Sequence changes in a minibinder against an SseB-like type III secretion protein

The target is an SseB-like protein of the type III secretion system from Blastococcus xanthinilyticus, possibly one domain of it. The binder is a 77-residue minibinder.

Target sequence: MSGMTTPLDAAPIRSAADLADRWRSLLHPLAFAGRSLWLTWIGRDGRRLPVVVPVDDLPRTPDPVLLVRLCDVHAGVLHGQLGGAGHLALALCRPGPAEVTGDDDAWTEALRSVLDGDAWSLHLAAAGRVLPVVDGRW
Starting binder sequence: MKFRFIYEDDDDLIKDELRKVAAKLFKIFIKPLLGYFDKDAEEYIDEFNKKLEEELKKKKKNSPFEFDFEFDKDKKK

Predicted starting complex, target first:
Amino acid sequence: MSGMTTPLDAAPIRSAADLADRWRSLLHPLAFAGRSLWLTWIGRDGRRLPVVVPVDDLPRTPDPVLLVRLCDVHAGVLHGQLGGAGHLALALCRPGPAEVTGDDDAWTEALRSVLDGDAWSLHLAAAGRVLPVVDGRW
Amino acid sequence: MKFRFIYEDDDDLIKDELRKVAAKLFKIFIKPLLGYFDKDAEEYIDEFNKKLEEELKKKKKNSPFEFDFEFDKDKKK
């Protein structure tokens, strides 16, 4: 087994399981002092854009103004860089157990309301684990 | 609340190409956030470009490039 860090992956990302592997690599060591939401984009060819946008120091409950603005960012990336077709990959990172809680559900519902009709996914990263929460369209 | 823009290049692009791609992506990112932050978009773009140039000076040929730009919604100064 290699002791080297995982290099950036050129293989296409086609599923939540593929994404979970990428999140584990990107978010290593999967231990968090606060709540953050990480955004990245995957084009129709399954290749990730060379940008990751963490939003750190999030409140425990969703901020609807923030989420509307992030949806606008997504629309800008989708149409300006991805030709109108692509996938928004999200990871919610927080301290606490590797189990979905009521606060995670509230964040999921708020995201669902602003991303209606989009191809997106959400993973929870906590306590050394990555769990799929929303496996959206690809 | 802090936002980070992390640009990663594994295609081994030359500096001029890196500058163009990273700056384009940042403009797309920051435009929808106009009025949400305590600074104008141009100020963030200037700060981004300045820091990007500092990091590009460090880049060696045929090496990966990673650039992390941070900005805060709630300016404390």

Every structure here is a computed model, and every statement about binding is inferred from such models; nothing has been measured.

In the starting design, the binder's first strand pairs with a target strand. The backbones of Lys2, Arg4, Ile6 and Glu8 hydrogen-bond with the target's Asp56, Pro54, Val52 and Pro50. Arg4 also forms a salt bridge with the target's Asp56, while Phe3 and Phe5 rest on its valines. The binder's first helix lies alongside, with Ile28, Phe29, Leu33 and Tyr36 against the target's Val53, Val65, Arg69, Val73, Val77 and Gln81. This design is the first template. Each mutant is compared with the current template, which changes only when a mutant is predicted to bind better.

The first mutant carries leucine in place of Phe3 and histidine in place of Arg4. What follows for binding is a large predicted impairment, and the model no longer places the binder with confidence. In the template, Phe3 covers the target's Val55 and Leu66, and Arg4 pairs with Asp56. Histidine is a weaker positive partner for an acid than arginine, which may contribute, but the two changes are not separated. The template stays.

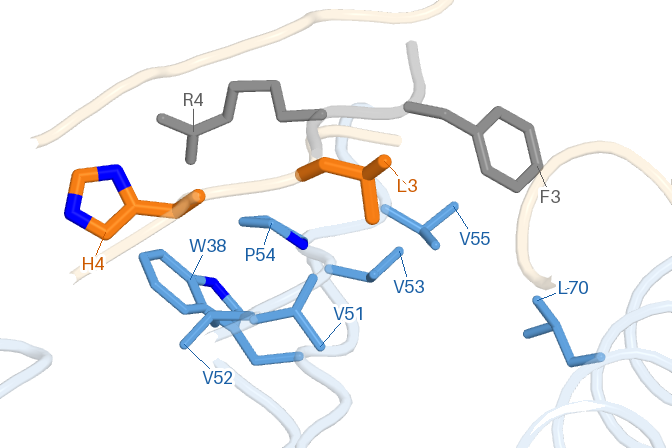
Leucine in place of Phe3 and histidine in place of Arg4, laid onto the earlier design's pose, near the target's Val53, Pro54, Val55 and Leu70; old side chains are gray, new ones orange and target residues blue. Each close-up shows one of several predicted models, with close polar atoms joined by dashes; the text follows the consensus of the predictions, so the two can differ.

The next mutant has proline in place of Ile6 and serine in place of Asp10. Once these are made, the interaction with the target is predicted to be severely undermined, with no dependable placement. Ile6 hydrogen-bonds through its backbone with the target's Val52 and touches Pro54; Asp10 touches Leu8. Proline lacks the backbone N–H that strand pairing commonly uses, a likely part of the loss. The template is unchanged.

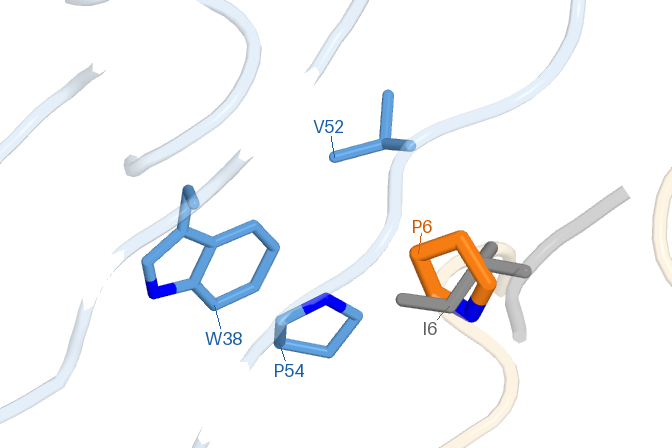
Proline in place of Ile6, with the target's Trp38, Val52 and Pro54.

Another mutant combines aspartate in place of Glu8, tyrosine in place of Lys24 and alanine in place of Leu33. Bearing these substitutions, the binder is predicted to bind the target far less strongly, and its position becomes uncertain. Glu8 pairs by backbone with the target's Pro50, Lys24 only grazes Gly80 and Gln81, and Leu33 covers Arg69 and Val73. Alanine's smaller side chain probably leaves less nonpolar contact, though the share of each change is unknown. The template is kept.

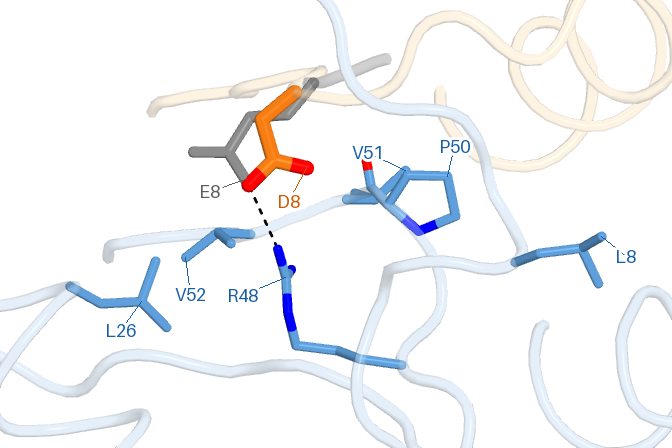
Aspartate in place of Glu8, with the target's Leu8, Arg48, Pro50 and Val52.

A further mutant places tryptophan in place of Phe5 and leucine in place of Glu8. According to the prediction, this variant binds the target much worse than the template, and no reliable interface emerges. Phe5 lies on the target's Val53, and Glu8 pairs by backbone with Pro50. Tryptophan's greater bulk may not fit at position 5, but with no trustworthy new contacts this remains a guess. The template does not change.

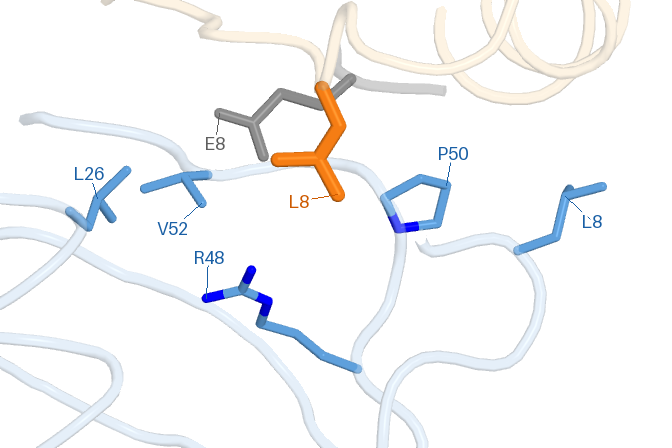
Leucine in place of Glu8, with the target's Leu8, Arg48, Pro50 and Val52.

The binder is then changed by methionine in place of Arg4, threonine in place of Asp10 and alanine in place of Leu33. What follows for binding is again a large predicted impairment, without a settled placement. Methionine has no charge, so it cannot replace Arg4's salt bridge with the target's Asp56; this plausibly contributes. Asp10 and Leu33 change at the same time, so the cause is not isolated. The template remains.

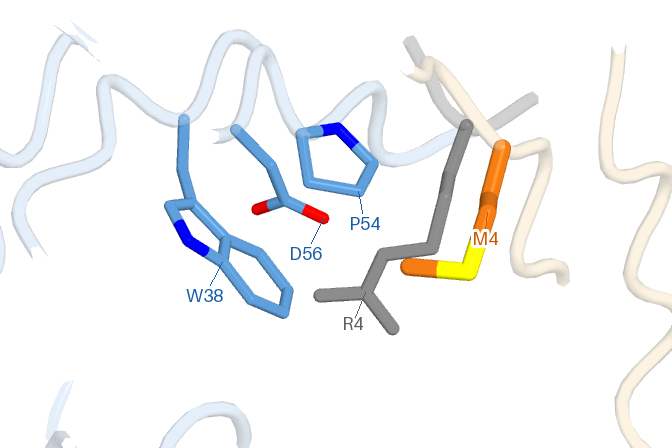
Methionine in place of Arg4, with the target's Trp38, Pro54 and Asp56.

The following mutant has lysine in place of Arg4, histidine in place of Leu25 and leucine in place of Pro32. Once these are made, the interaction with the target is predicted to be greatly undermined, and the model gives no firm pose. Leu25 and Pro32 make only slight contact in the template, with the target's Val51 and Arg69. Lysine keeps the positive charge at position 4, so charge alone does not explain the result. The template carries on.

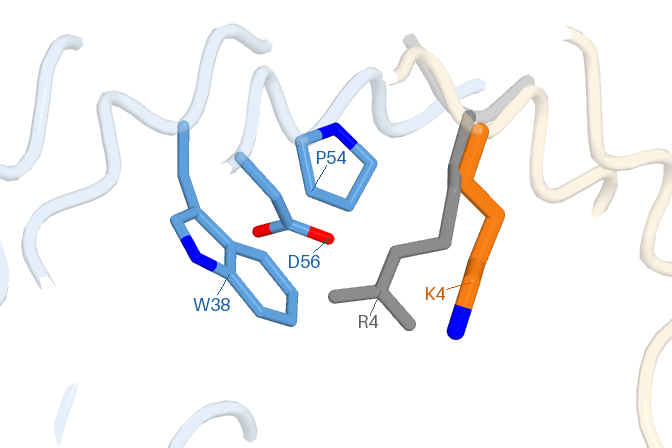
Lysine in place of Arg4, with the target's Trp38, Pro54 and Asp56.

Next come valine in place of Tyr7 and arginine in place of Lys24. Bearing these substitutions, the binder is predicted to bind the target more strongly. Tyr7's contact with the target's Pro50 shrinks to a graze, but Leu18 and Val21 now cover that proline and Leu25 reaches Leu49. Arg24 gains a hydrogen bond to Gln81, while Leu33 loses most of its contact with Arg69 and Val73. Arginine's polar group suits glutamine, a probable benefit, though the two changes are not separated. Both are carried forward in the new template.

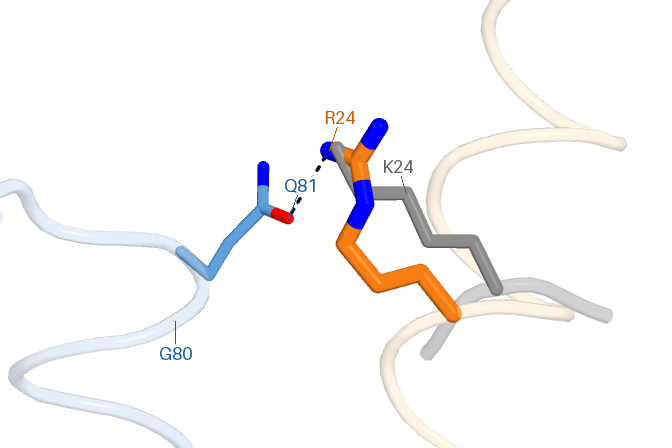
Arginine in place of Lys24, with the target's Gly80 and Gln81.

On this template, tyrosine replaces Leu34 and asparagine replaces Tyr36. According to the prediction, this variant binds the target much worse than the template. The binder shifts: Tyr36 loses its place on the target's Arg69, Phe5 leaves Val51, and Leu18 leaves Pro50. New contacts form from Ile6 to Trp38, Ile14 to Pro50 and Glu17 to Leu49. Asparagine is smaller than tyrosine and has no aromatic ring, which may weaken the helix's hold. The template stays as it was.

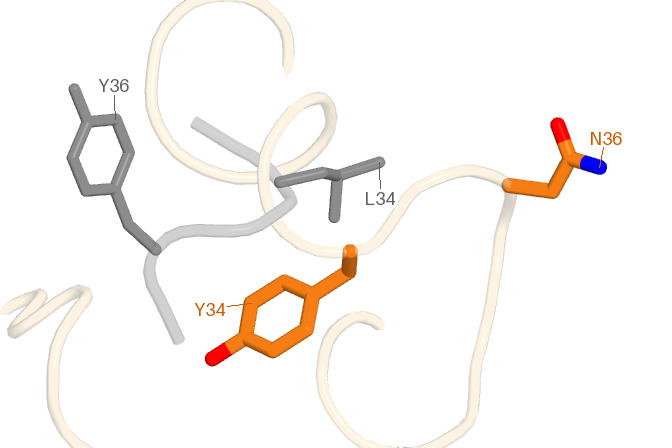
Tyrosine in place of Leu34 and asparagine in place of Tyr36, with the old binder laid onto the new pose and no target residue close enough to be drawn.

The binder is now changed by aspartate in place of Phe29, leucine in place of Phe48 and leucine in place of Lys76. What follows for binding is a large predicted impairment, and the binder has no well-defined position. Phe29 lies on the target's Val53 and Val73, whereas Phe48 and Lys76 have no steady contact. A charged aspartate is poorly suited to these valines, the likeliest reason. The template is retained.

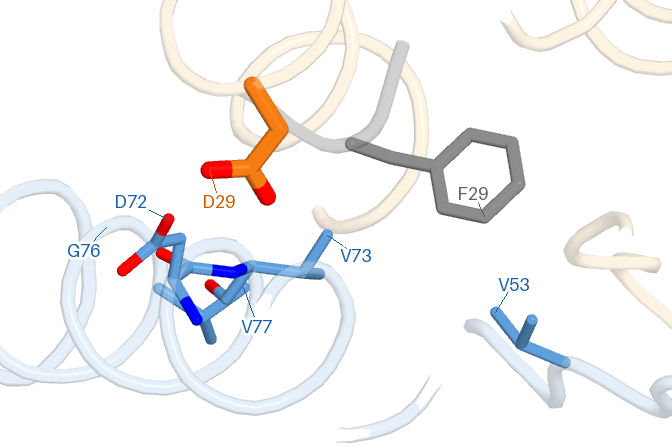
Aspartate in place of Phe29, laid onto the earlier design's pose, with the target's Val53, Asp72, Val73 and Val77.

Tryptophan in place of Phe3 and leucine in place of Ile28 make the next mutant. Once they are in place, the interaction with the target is predicted to be preserved, about as in the template. Trp3 keeps Val55 and Leu66 and adds the target's Val53 and Arg69; Leu28 holds the same Gly76, Val77 and Gly80 as isoleucine. Another large aromatic apparently fits at position 3, but its extra contact brings no predicted gain. Neither change is carried forward.

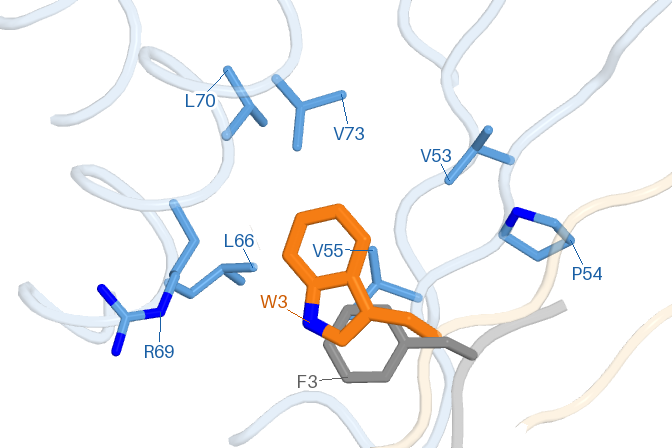
Tryptophan in place of Phe3, with the target's Val53, Val55, Leu66 and Arg69.

Another mutant has valine in place of Met1, isoleucine in place of Val21 and tryptophan in place of Phe29. Bearing these substitutions, the binder is predicted to bind the target less strongly. Met1 gives up its cover of the target's Leu58 and Leu66, and Val1 only grazes Val55, Asp56 and Asp57. Ile21 and Trp29 keep their predecessors' contacts. The shorter side chain at position 1 may account for part of the loss. The template holds.

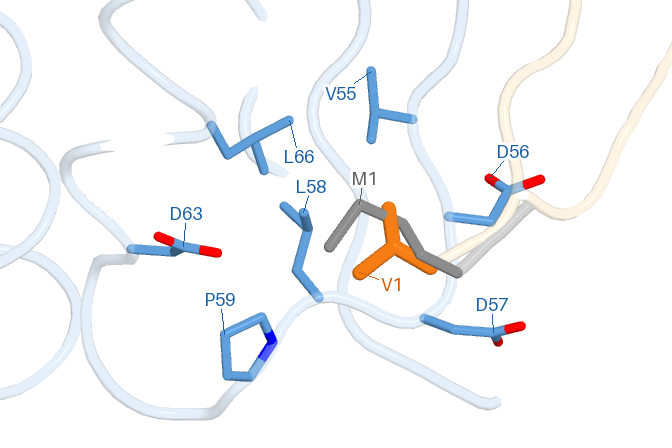
Valine in place of Met1, with the target's Val55, Asp56, Leu58 and Leu66.

The next mutant joins lysine in place of Arg4, leucine in place of Phe5 and phenylalanine in place of Leu34. According to the prediction, this variant binds the target much worse than the template. Lys4 keeps its backbone bond with the target's Pro54 but loses the salt bridge with Asp56, and Leu5 merely grazes the valines that Phe5 covers. Leu18, Val21 and Leu25 also lose their contacts with Pro50 and Leu49. Leucine has no aromatic ring to spread over the valines, a possible factor. The template is not replaced.

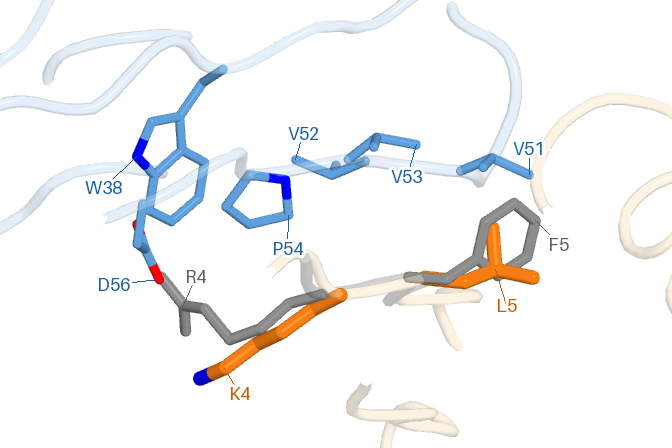
Lysine in place of Arg4 and leucine in place of Phe5, with the target's Val51, Val53, Pro54 and Asp56.

Lysine again replaces Arg4, now with isoleucine in place of Leu18 and threonine in place of Pro64. What follows for binding is a large predicted impairment. Here Lys4 retains every listed contact of Arg4, including the salt bridge with the target's Asp56. Position 64 touches nothing before or after. The visible loss is at position 18, where isoleucine no longer reaches Pro50, perhaps because its side chain is shaped differently. That one contact hardly explains so large a drop. The template persists.

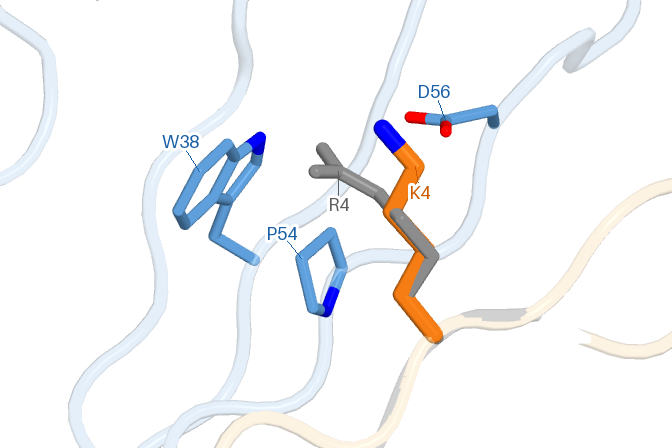
Lysine in place of Arg4, with the target's Trp38, Pro54 and Asp56.

The next changes are tryptophan in place of Ile6, phenylalanine in place of Ile28 and methionine in place of Pro64. Once these are made, the interaction with the target is predicted to be undermined. Yet Trp6 keeps the backbone bond with the target's Val52 and adds Leu26 and Trp38 to its contacts, Phe28 holds what Ile28 held, and Leu33 regains Val73. Position 64 stays clear of the target. The contacts do not explain the decline. The template is left alone.

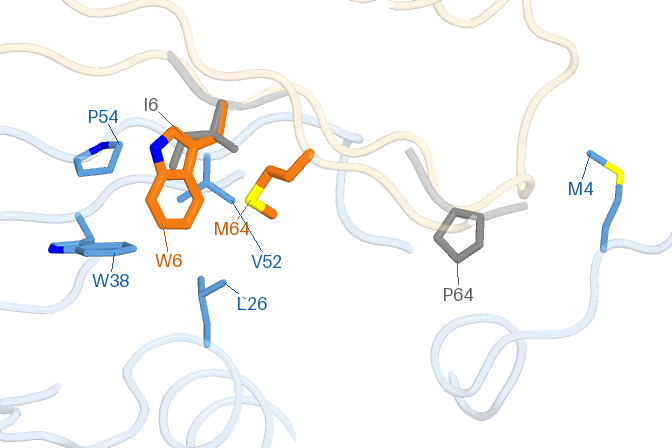
Tryptophan in place of Ile6 and methionine in place of Pro64, with the target's Leu26, Trp38, Val52 and Pro54.

Asparagine in place of Arg24 and lysine in place of Leu33 follow. Bearing these substitutions, the binder is predicted to bind the target far less strongly, and its placement is no longer trustworthy. Arg24 hydrogen-bonds to the target's Gln81, while Leu33 grazes Arg69 and Val73. Lysine brings a positive charge near Arg69, which is probably unfavorable, though asparagine's shorter reach could matter too. The template stands.

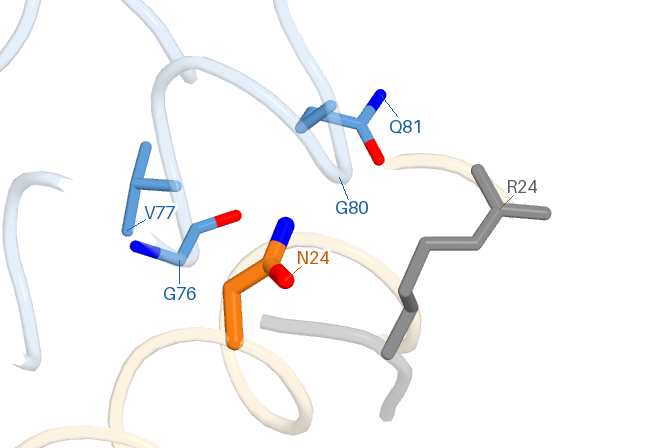
Asparagine in place of Arg24, laid onto the earlier design's pose, with the target's Gly76, Val77, Gly80 and Gln81.

The next mutant carries arginine in place of Lys2, valine in place of Glu8 and leucine in place of Lys76. According to the prediction, this variant binds the target better than the template. Arg2 keeps its backbone bond with the target's Asp56 and adds a salt bridge to it. Val8 keeps the backbone bond with Pro50 but gives up Glu8's salt bridge with Arg48. Position 76 has no steady contact. The new charge pairing at position 2 is a plausible source of the gain, but the changes are not tested apart. All three join the template.

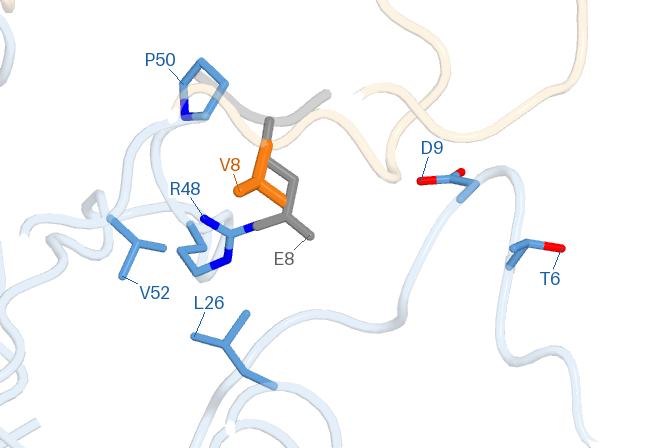
Valine in place of Glu8, with the target's Asp9, Arg48, Pro50 and Val52.

On this template, aspartate replaces Phe29 and asparagine replaces Tyr36. What follows for binding is a large predicted impairment, and no convincing pose remains. Phe29 covers the target's Val53, whereas Tyr36 has no steady contact here. As before, a charge facing a nonpolar valine is the likely trouble. The template is unchanged.

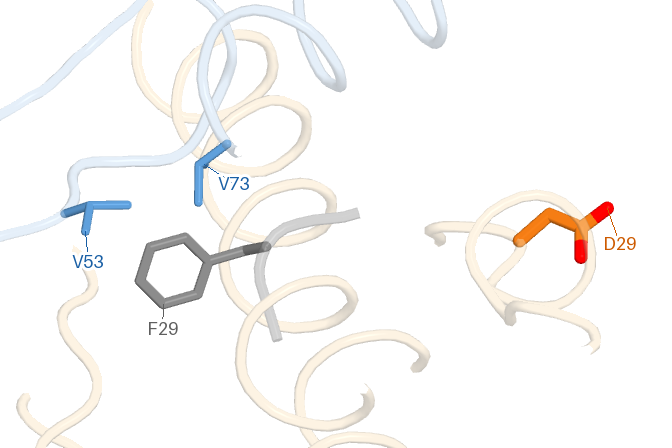
Aspartate in place of Phe29, laid onto the earlier design's pose, with the target's Val53 and Val73.

The overall best is therefore the design with Arg2, Val7, Val8, Arg24 and Leu76, predicted to bind far better than the start.

Final binder sequence: MRFRFIVVDDDDLIKDELRKVAARLFKIFIKPLLGYFDKDAEEYIDEFNKKLEEELKKKKKNSPFEFDFEFDKDKLK

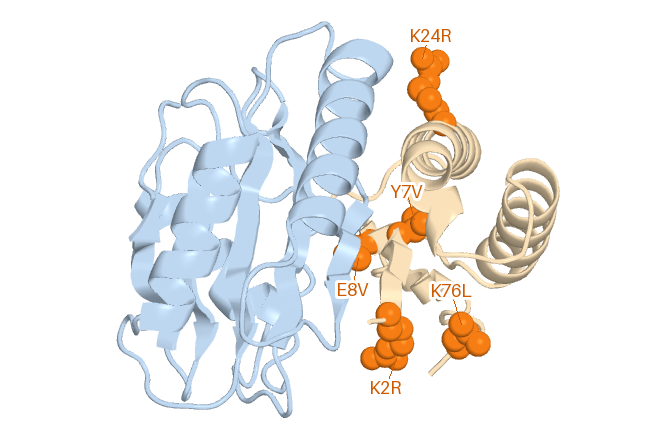
The whole final complex, with the target pale blue, the binder pale orange and the side chains that differ from the start as orange spheres.

This target wants a strand and a helix working together. The predictions favor keeping the strand's backbone pairing from position 2 to position 8 and avoiding proline at position 6, where tryptophan also accompanies a decline. Arginine suits positions 2 and 4, facing the target's Asp56. Histidine, methionine and lysine at position 4 all accompany large losses, though never alone. Position 3 favors a large aromatic, and position 5 is best left as phenylalanine, over the target's valines. At position 8, valine belongs to an improved design, while aspartate and leucine appear in much weaker ones, so the surrounding changes may matter.

On the helix, position 29 calls for phenylalanine: aspartate accompanies a large loss twice, and tryptophan a plain one. Leucines at 18 and 25 and valine at 21 serve the nonpolar patch around the target's Leu49 and Pro50. Position 28 accepts isoleucine or leucine against Gly76 and Val77. Arginine at 24 suits the polar edge at Gly80 and Gln81. Alanine or lysine at 33 and asparagine at 36 are best avoided, although each was tried only in company. Added contact alone is no guide: tryptophan at position 3 or 6 touches more of the target without any predicted gain.